# A nanobody against a helical face of DNA primase

A tryptophan, set in a helix among histidines, a methionine and several aliphatic side chains, is the landmark of this site on DNA primase from Hyphomicrobiales. A nanobody was varied against the protein, with each variant built on the best design so far, called the template, and compared with it. All structures and outcomes were computed rather than measured.

Target sequence: MTAPRRIAFQRIAEAAIQHADAIVTRWLPGGKREGSEWCALNPMRADGRKGSFKVNLKSGKWGDFATGDRGGDLIALAAYLHRLDQGEAAKKLADMLGIDAYE

Starting nanobody: QVQLQESGGGLVQPGGSLRLSCAASGFTVSNYLMSWVRQAPGEGREWVSSIAPGSNNTYYADSVKGRFTIARDNVKNTLYLLMDSLKSDDTAVYYCARFDFGPLRDARNYWGQGTQVTVSS

Modelled complex:
Amino acid sequence: MTAPRRIAFQRIAEAAIQHADAIVTRWLPGGKREGSEWCALNPMRADGRKGSFKVNLKSGKWGDFATGDRGGDLIALAAYLHRLDQGEAAKKLADMLGIDAYE
Amino acid sequence: QVQLQESGGGLVQPGGSLRLSCAASGFTVSNYLMSWVRQAPGEGREWVSSIAPGSNNTYYADSVKGRFTIARDNVKNTLYLLMDSLKSDDTAVYYCARFDFGPLRDARNYWGQGTQVTVSS
């Protein structure tokens, strides 16, 4: 394999959602489960108010209704929380999950 | 020092069963997310199964659901993978791993040396 490899975004996102409870509760500690959603403080904001940040544990969709920040999967969440671009976040998430990052 | 040592691999015929073991030292397995990951020759790593810390929550890749069972013995500090209905596609080196889902910048996973499973007639 001598050409640049493509990052397996869909496979990584699917693997991440299989572990959503373990991942999301670790990244957003002190939250509360409400149905299929994890509700927590947004750690990217200094004000500390509860409940503005929500992650759906079945789909990986997330958002902060106070700021309008949002994303469609746990790769996007990783990028947001860790200030990474999407490719870097995907590669680090794949490593954390023990899978190859490339197609 | 964190150490993971797999055992129980071998040669088995299709439809057969094996039990893999992963003896852990340097930490308590029930405090961490523990996983099995496999790698076939010339292929990338494929996640197989995980068991959550402090709970009975277990997770399986679609390719092994209904055939494989992950288990933990907290007295022996040992992780297991019970493999039934084995297929040639299951041939791989199987690794035990401790995953850290903390901050991605500082995430550290620990891996065993692997144990070979070969499914062949």

Residues are numbered sequentially along each chain, not by an antibody scheme, and every replacement was in the nanobody.

## The three CDR loops

The first variant carried L104G in CDR3. The starting design had no reliable placement on the target, so Leu104 had no assignable partners. Predicted affinity fell. The variant could not be placed either, leaving no contacts to explain the loss.

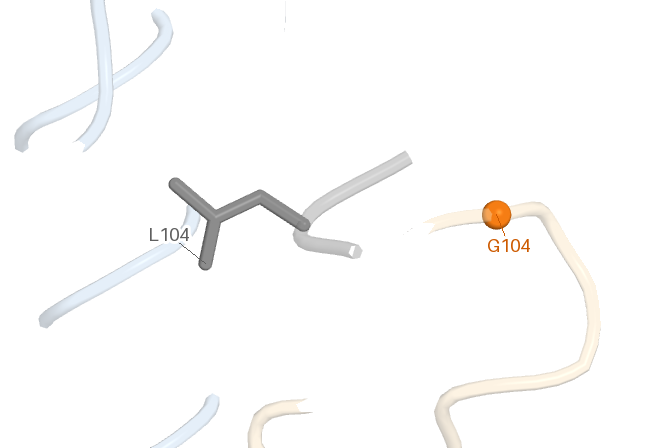
L104G, with the old binder laid onto the new pose, the old side chain gray and the new orange; target residues, blue in these close-ups, are too distant to appear. Dashes in these pictures mark polar contacts in a single prediction; the text goes by what most predictions agree on, which may be fewer bonds.

Next came L33F in CDR1 with N57R in CDR2, again at positions without defined contacts. The pair outperformed the start in silico and became the template. A pose now emerged, with Phe33 against the target's His19 and Ala22. Arg57 formed a salt bridge to target Asp21, despite lying near the like charge of target Arg33. Aromatic packing and charge pairing may both have helped, but their effects could not be separated.

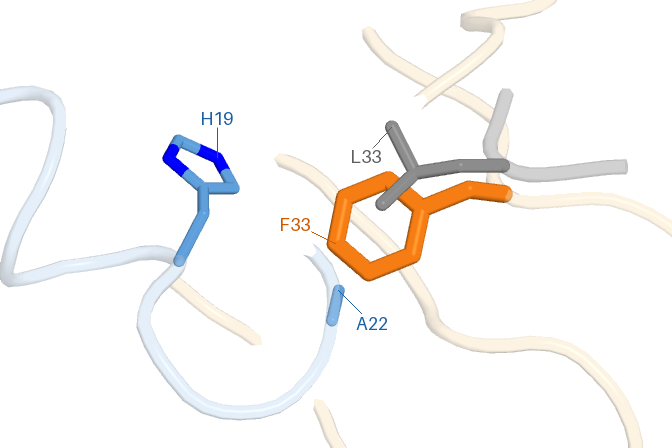
L33F beside target His19 and Ala22.

A52I enlarged a CDR2 alanine that made no persistent contact with the target. The replacement was predicted to be deleterious. The pose became uncertain, perhaps because a branched side chain crowded the neighbouring loops.

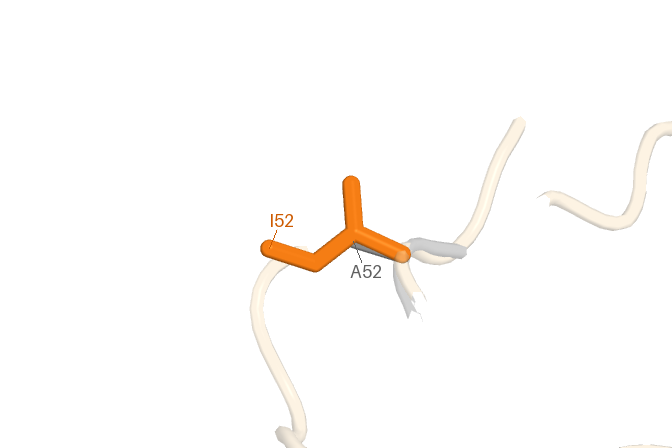
A52I laid onto the earlier pose, with no target residue near enough to draw.

F101I and L104G together altered CDR3. In the template, Phe101 lay against target His19, Ala22, Ile23, Met96 and Leu97. Leu104 nestled among target Trp27, His82, Lys92, Leu93 and Met96, with a backbone hydrogen bond to His82. Computed binding went down sharply, and no dependable pose remained. Lost hydrophobic burial was the likely cause, though neither replacement could be singled out.

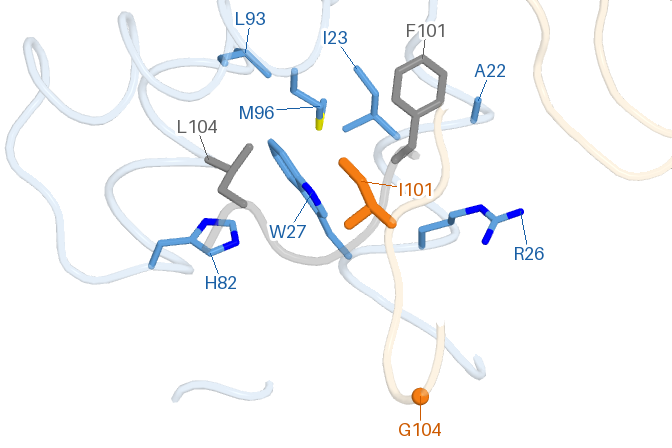
F101I and L104G laid onto the earlier pose, with target residues including Ala22, Trp27, His82 and Met96.

Another variant combined F33I, at the ring touching target His19 and Ala22, with A52S, at the alanine lacking a steady partner. It underperformed in silico and had no clear placement. Isoleucine may have been a poor substitute for a flat ring, but the serine could also have contributed.

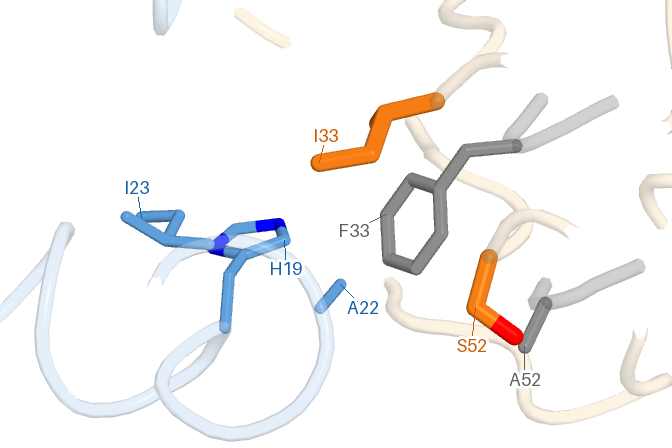
F33I and A52S, with target His19, Ala22 and Ile23.

## CDR3 and the surface around target Trp27

G102F put a ring on the CDR3 glycine whose backbone hydrogen-bonded to target Trp27. Predicted affinity fell steeply, and the model no longer settled on a pose. Glycine permits close approach and unusual backbone angles, and the loop probably needed one or both here.

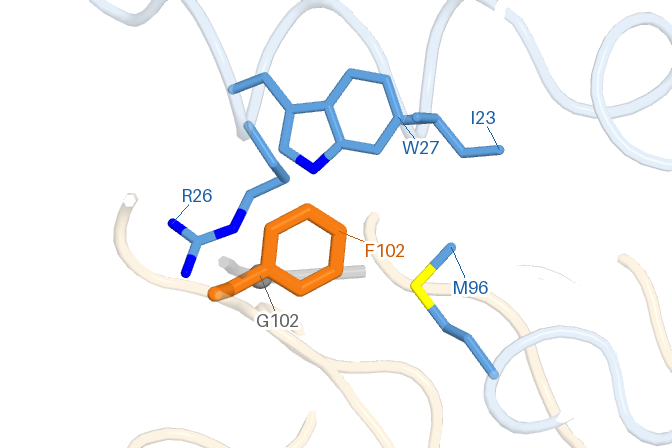
G102F among target Ile23, Arg26, Trp27 and Met96.

Further along CDR3, A107S added a hydroxyl to an alanine that only grazed target Met96. This was expected to enhance affinity and was carried forward. Ser107 made the same glancing contact, so the interface offered no explanation. A polar group may simply have suited a partly exposed position.

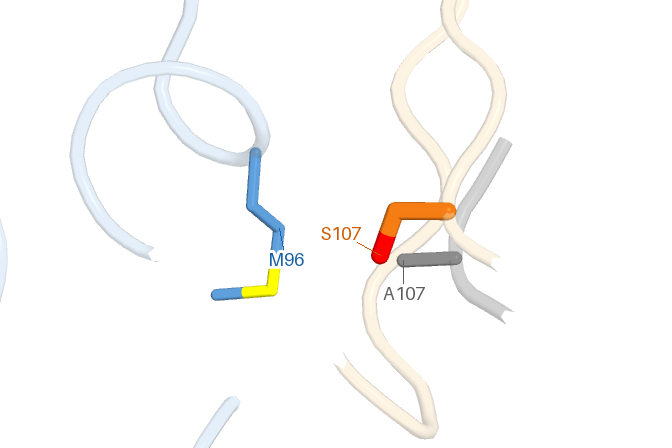
A107S next to target Met96.

L104E introduced a carboxylate where leucine sat against target Trp27, His82, Lys92, Leu93 and Met96. It was predicted to be strongly deleterious, and the binding mode became indeterminate. Even with Lys92 nearby, stripping water from a charge in this largely nonpolar pocket was presumably too costly.

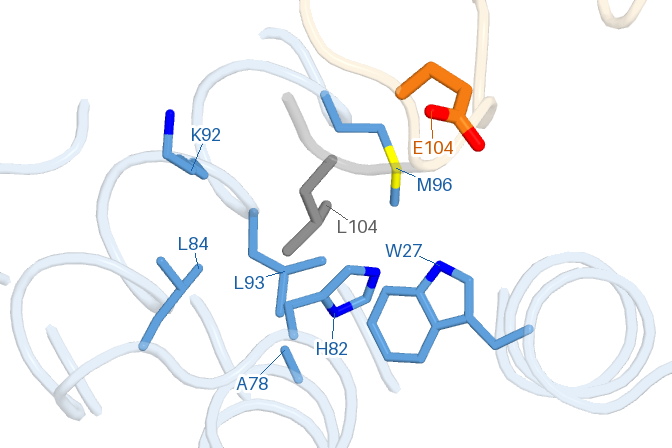
L104E laid onto the earlier pose, with target residues including Trp27, His82, Lys92 and Met96.

F101L was then paired with L104G. Leu104 occupied its pocket, while Phe101 spanned target His19, Ala22, Ile23, Met96 and Leu97 and made a backbone hydrogen bond to target Arg26. The variant badly underperformed the template in silico, yielding no trustworthy pose. As with the earlier isoleucine pairing, shrinking both side chains probably removed too much nonpolar surface.

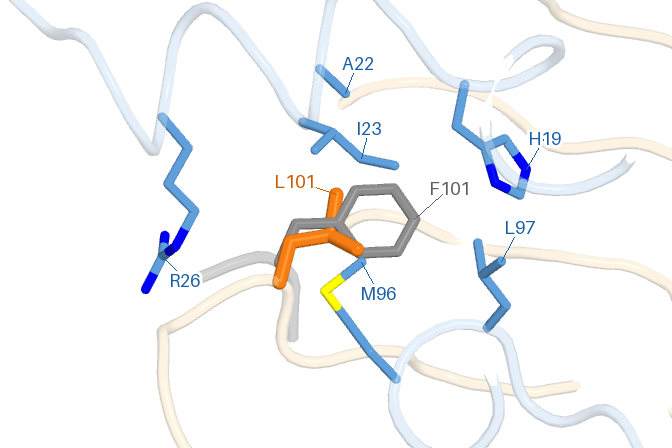
F101L, with target His19, Ala22, Ile23, Arg26, Met96 and Leu97.

L104F placed a larger hydrophobe in the leucine's pocket by target Trp27 and His82. Computed binding went down. The ring kept most of the old partners and reached target Ala78 and Leu84, but lost Leu93, and the nanobody's Arg105 gave up its hydrogen bond to the His82 backbone. This suggested that the pocket selected for shape as well as hydrophobicity.

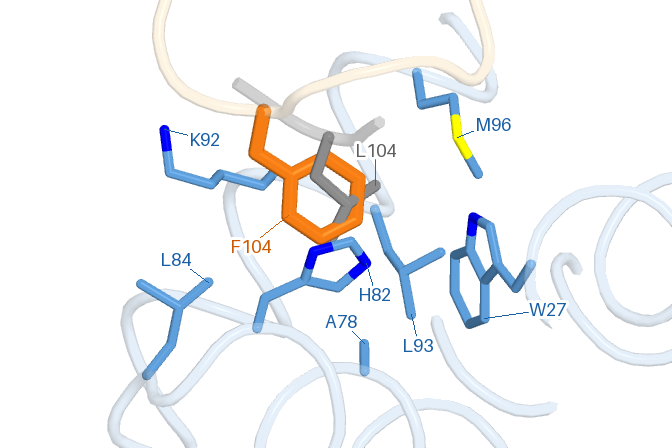
L104F among target Trp27, Ala78, His82, Leu84, Lys92, Leu93 and Met96.

## Target His19 and the surrounding loops

S50T added a methyl group to the CDR2 serine that hydrogen-bonded to target His19. Predicted affinity rose markedly, and this variant became the template. Thr50 kept the bond and also packed against the histidine. Elsewhere, nanobody Phe33 gained contact with target Arg26, while framework Trp47 lost its hydrogen bond to His19. The methyl probably filled a small gap without displacing the hydroxyl.

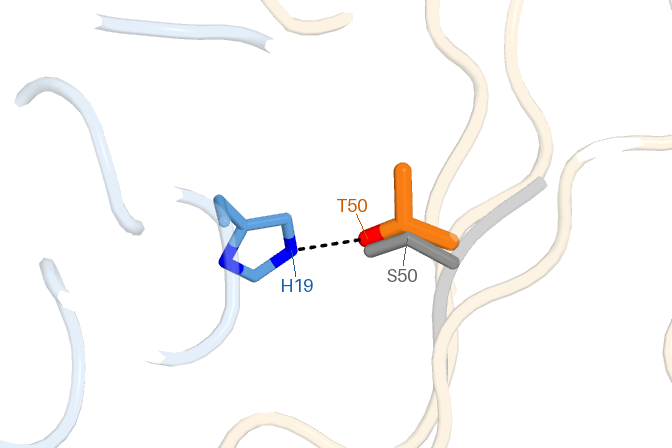
S50T beside target His19.

In CDR1, N31D put a negative charge at a position with no lasting target contact. It was predicted to be about neutral and was not kept. Asp31 likewise found no partner, consistent with a position outside the interface.

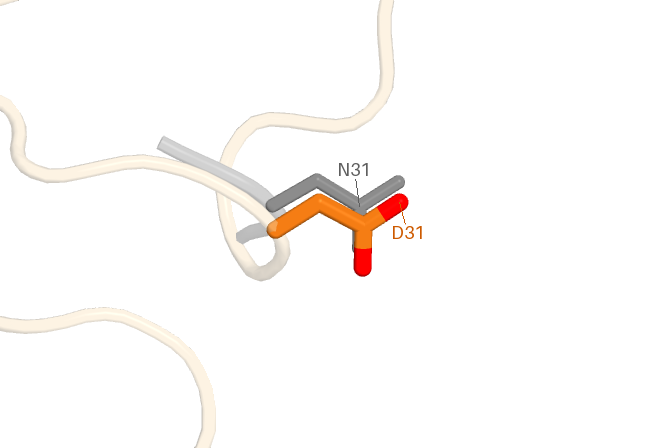
N31D, with no target residue within drawing distance.

F101G removed the CDR3 ring that now rested on target His19, Ala22, Met96 and Leu97. This was expected to reduce affinity greatly, and the nanobody could no longer be placed reliably. As a single replacement, it isolated the importance of Phe101, which apparently bridged two target helices.

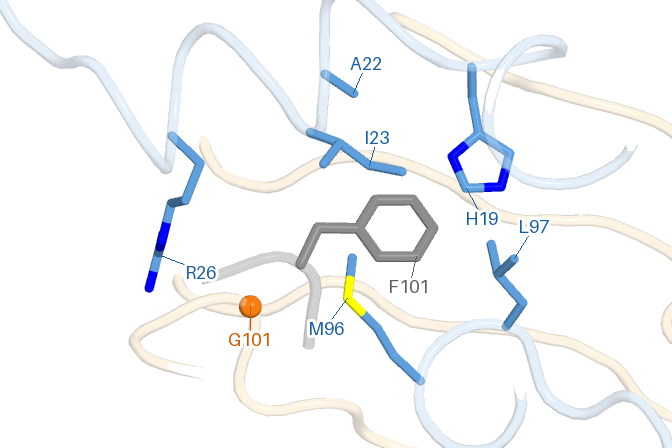
F101G, with target His19, Ala22, Ile23, Arg26, Met96 and Leu97.

F101L with L104S changed that same ring and the leucine in the target's Trp27 pocket. Computed binding dropped a long way, and the pose shifted. Leu101 moved onto target Trp27, His82 and Lys92, and Ser104 onto target Pro43. Nanobody Phe33 traded target Ala22 and Arg26 for His19 and Ile23, its neighbour Tyr32 picked up Arg26, and framework Trp47 left target Gln18. The new leucine seemed to claim part of the vacated pocket at the expense of the original fit.

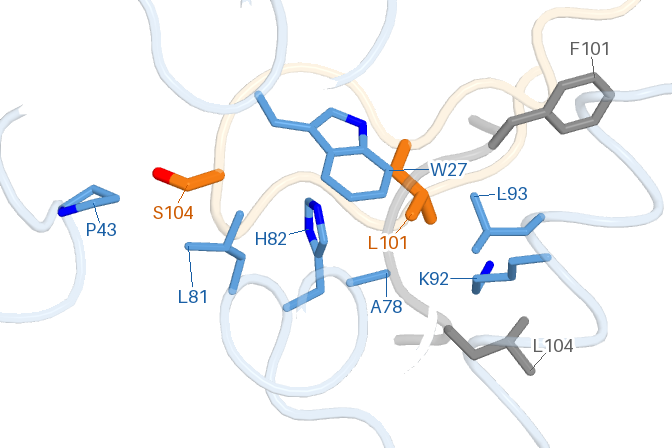
F101L and L104S, with the old binder laid onto the new pose and target residues including Trp27, Pro43, His82 and Lys92.

F99M exchanged a CDR3 ring lying against target Leu97 and Gly98 for a flexible chain. Predicted affinity was essentially unchanged, so the template kept phenylalanine. Met99 touched only Leu97, suggesting that nonpolar contact there was sufficient.

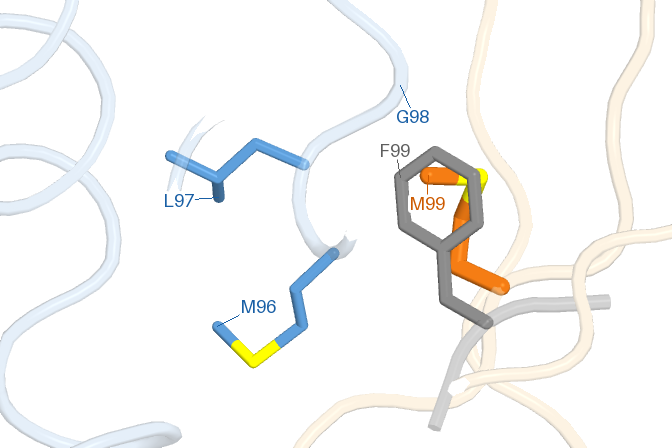
F99M near target Met96, Leu97 and Gly98.

T50Y replaced the threonine that both touched and hydrogen-bonded to target His19. The variant fell far short of the template in silico and lacked a convincing pose. Although tyrosine retains a hydroxyl, its ring was probably too large for a space that accepted serine and threonine.

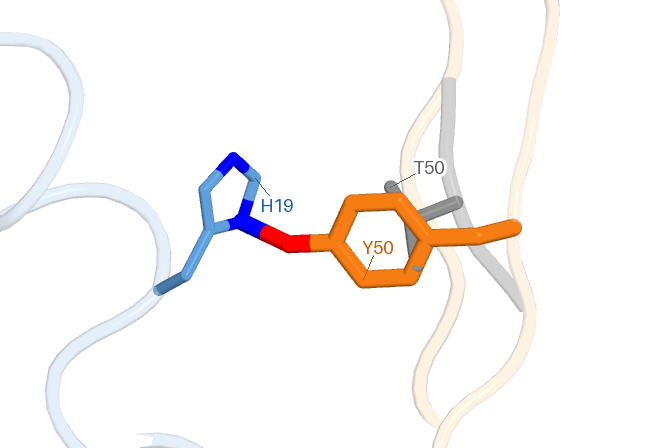
T50Y beside target His19.

## The rim of CDR3

D106R reversed the charge of a CDR3 residue with no stable target partner. It was predicted to be beneficial and was retained. Arg106 made no steady contact either, but neighbouring Arg105 gained a hydrogen bond to the backbone of target Arg83 and packing against target Leu84. Nanobody Phe101 meanwhile lost touch with target Leu97. The benefit was probably indirect, through a small adjustment of the loop.

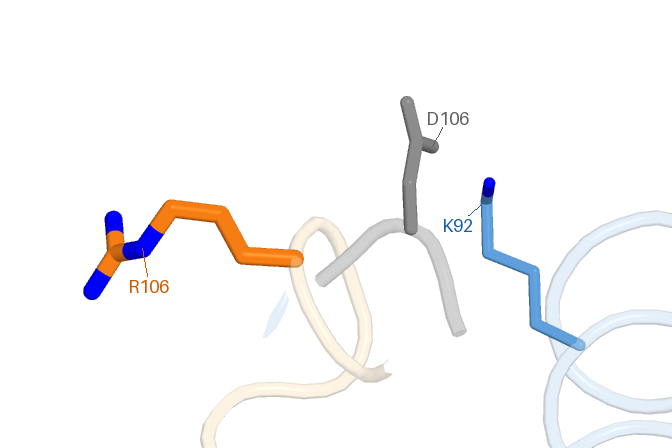
D106R, with target Lys92.

## The interface as a whole

The best design combined L33F, S50T, N57R, D106R and A107S. It far outperformed the start in silico, and its interface was modelled with confidence.

Final nanobody: QVQLQESGGGLVQPGGSLRLSCAASGFTVSNYFMSWVRQAPGEGREWVSTIAPGSNRTYYADSVKGRFTIARDNVKNTLYLLMDSLKSDDTAVYYCARFDFGPLRRSRNYWGQGTQVTVSS

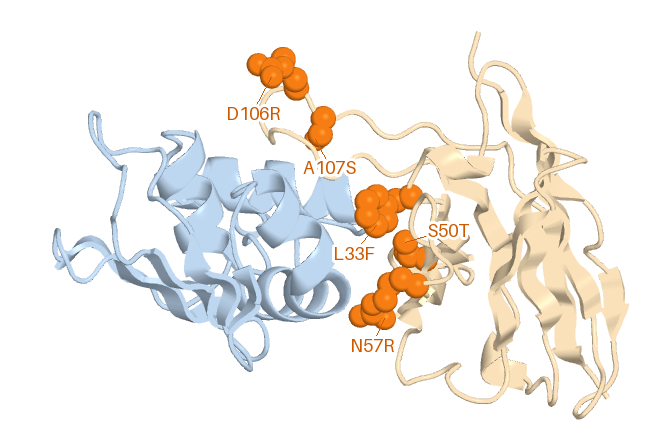
The final complex, with the target pale blue, the nanobody pale orange and side chains that differ from the start as orange spheres.

The predictions favored a hydrophobic CDR3 core: phenylalanine at 101 between target Ala22 and Met96, glycine at 102 against target Trp27, and leucine at 104 in the adjoining pocket. At target His19 they favored a small hydroxyl-bearing residue at nanobody position 50, threonine above serine. Nanobody Phe33 and Arg57 were favored as a pair, supplying packing and a salt bridge to target Asp21.

Around this core, nanobody Arg105 and Asn109 hydrogen-bonded to the target backbone, Tyr59 bonded to target Asp21, and framework Arg45 paired with target Asp100, though none of these was varied. Nanobody positions 31 and 99 tolerated the replacements tried, while Arg106 and Ser107 were preferred despite little or no direct contact.

The predictions argued against added bulk at nanobody positions 50, 52 and 102, against losing the ring at 101, and against exchanging Leu104 for a tiny, acidic or aromatic residue.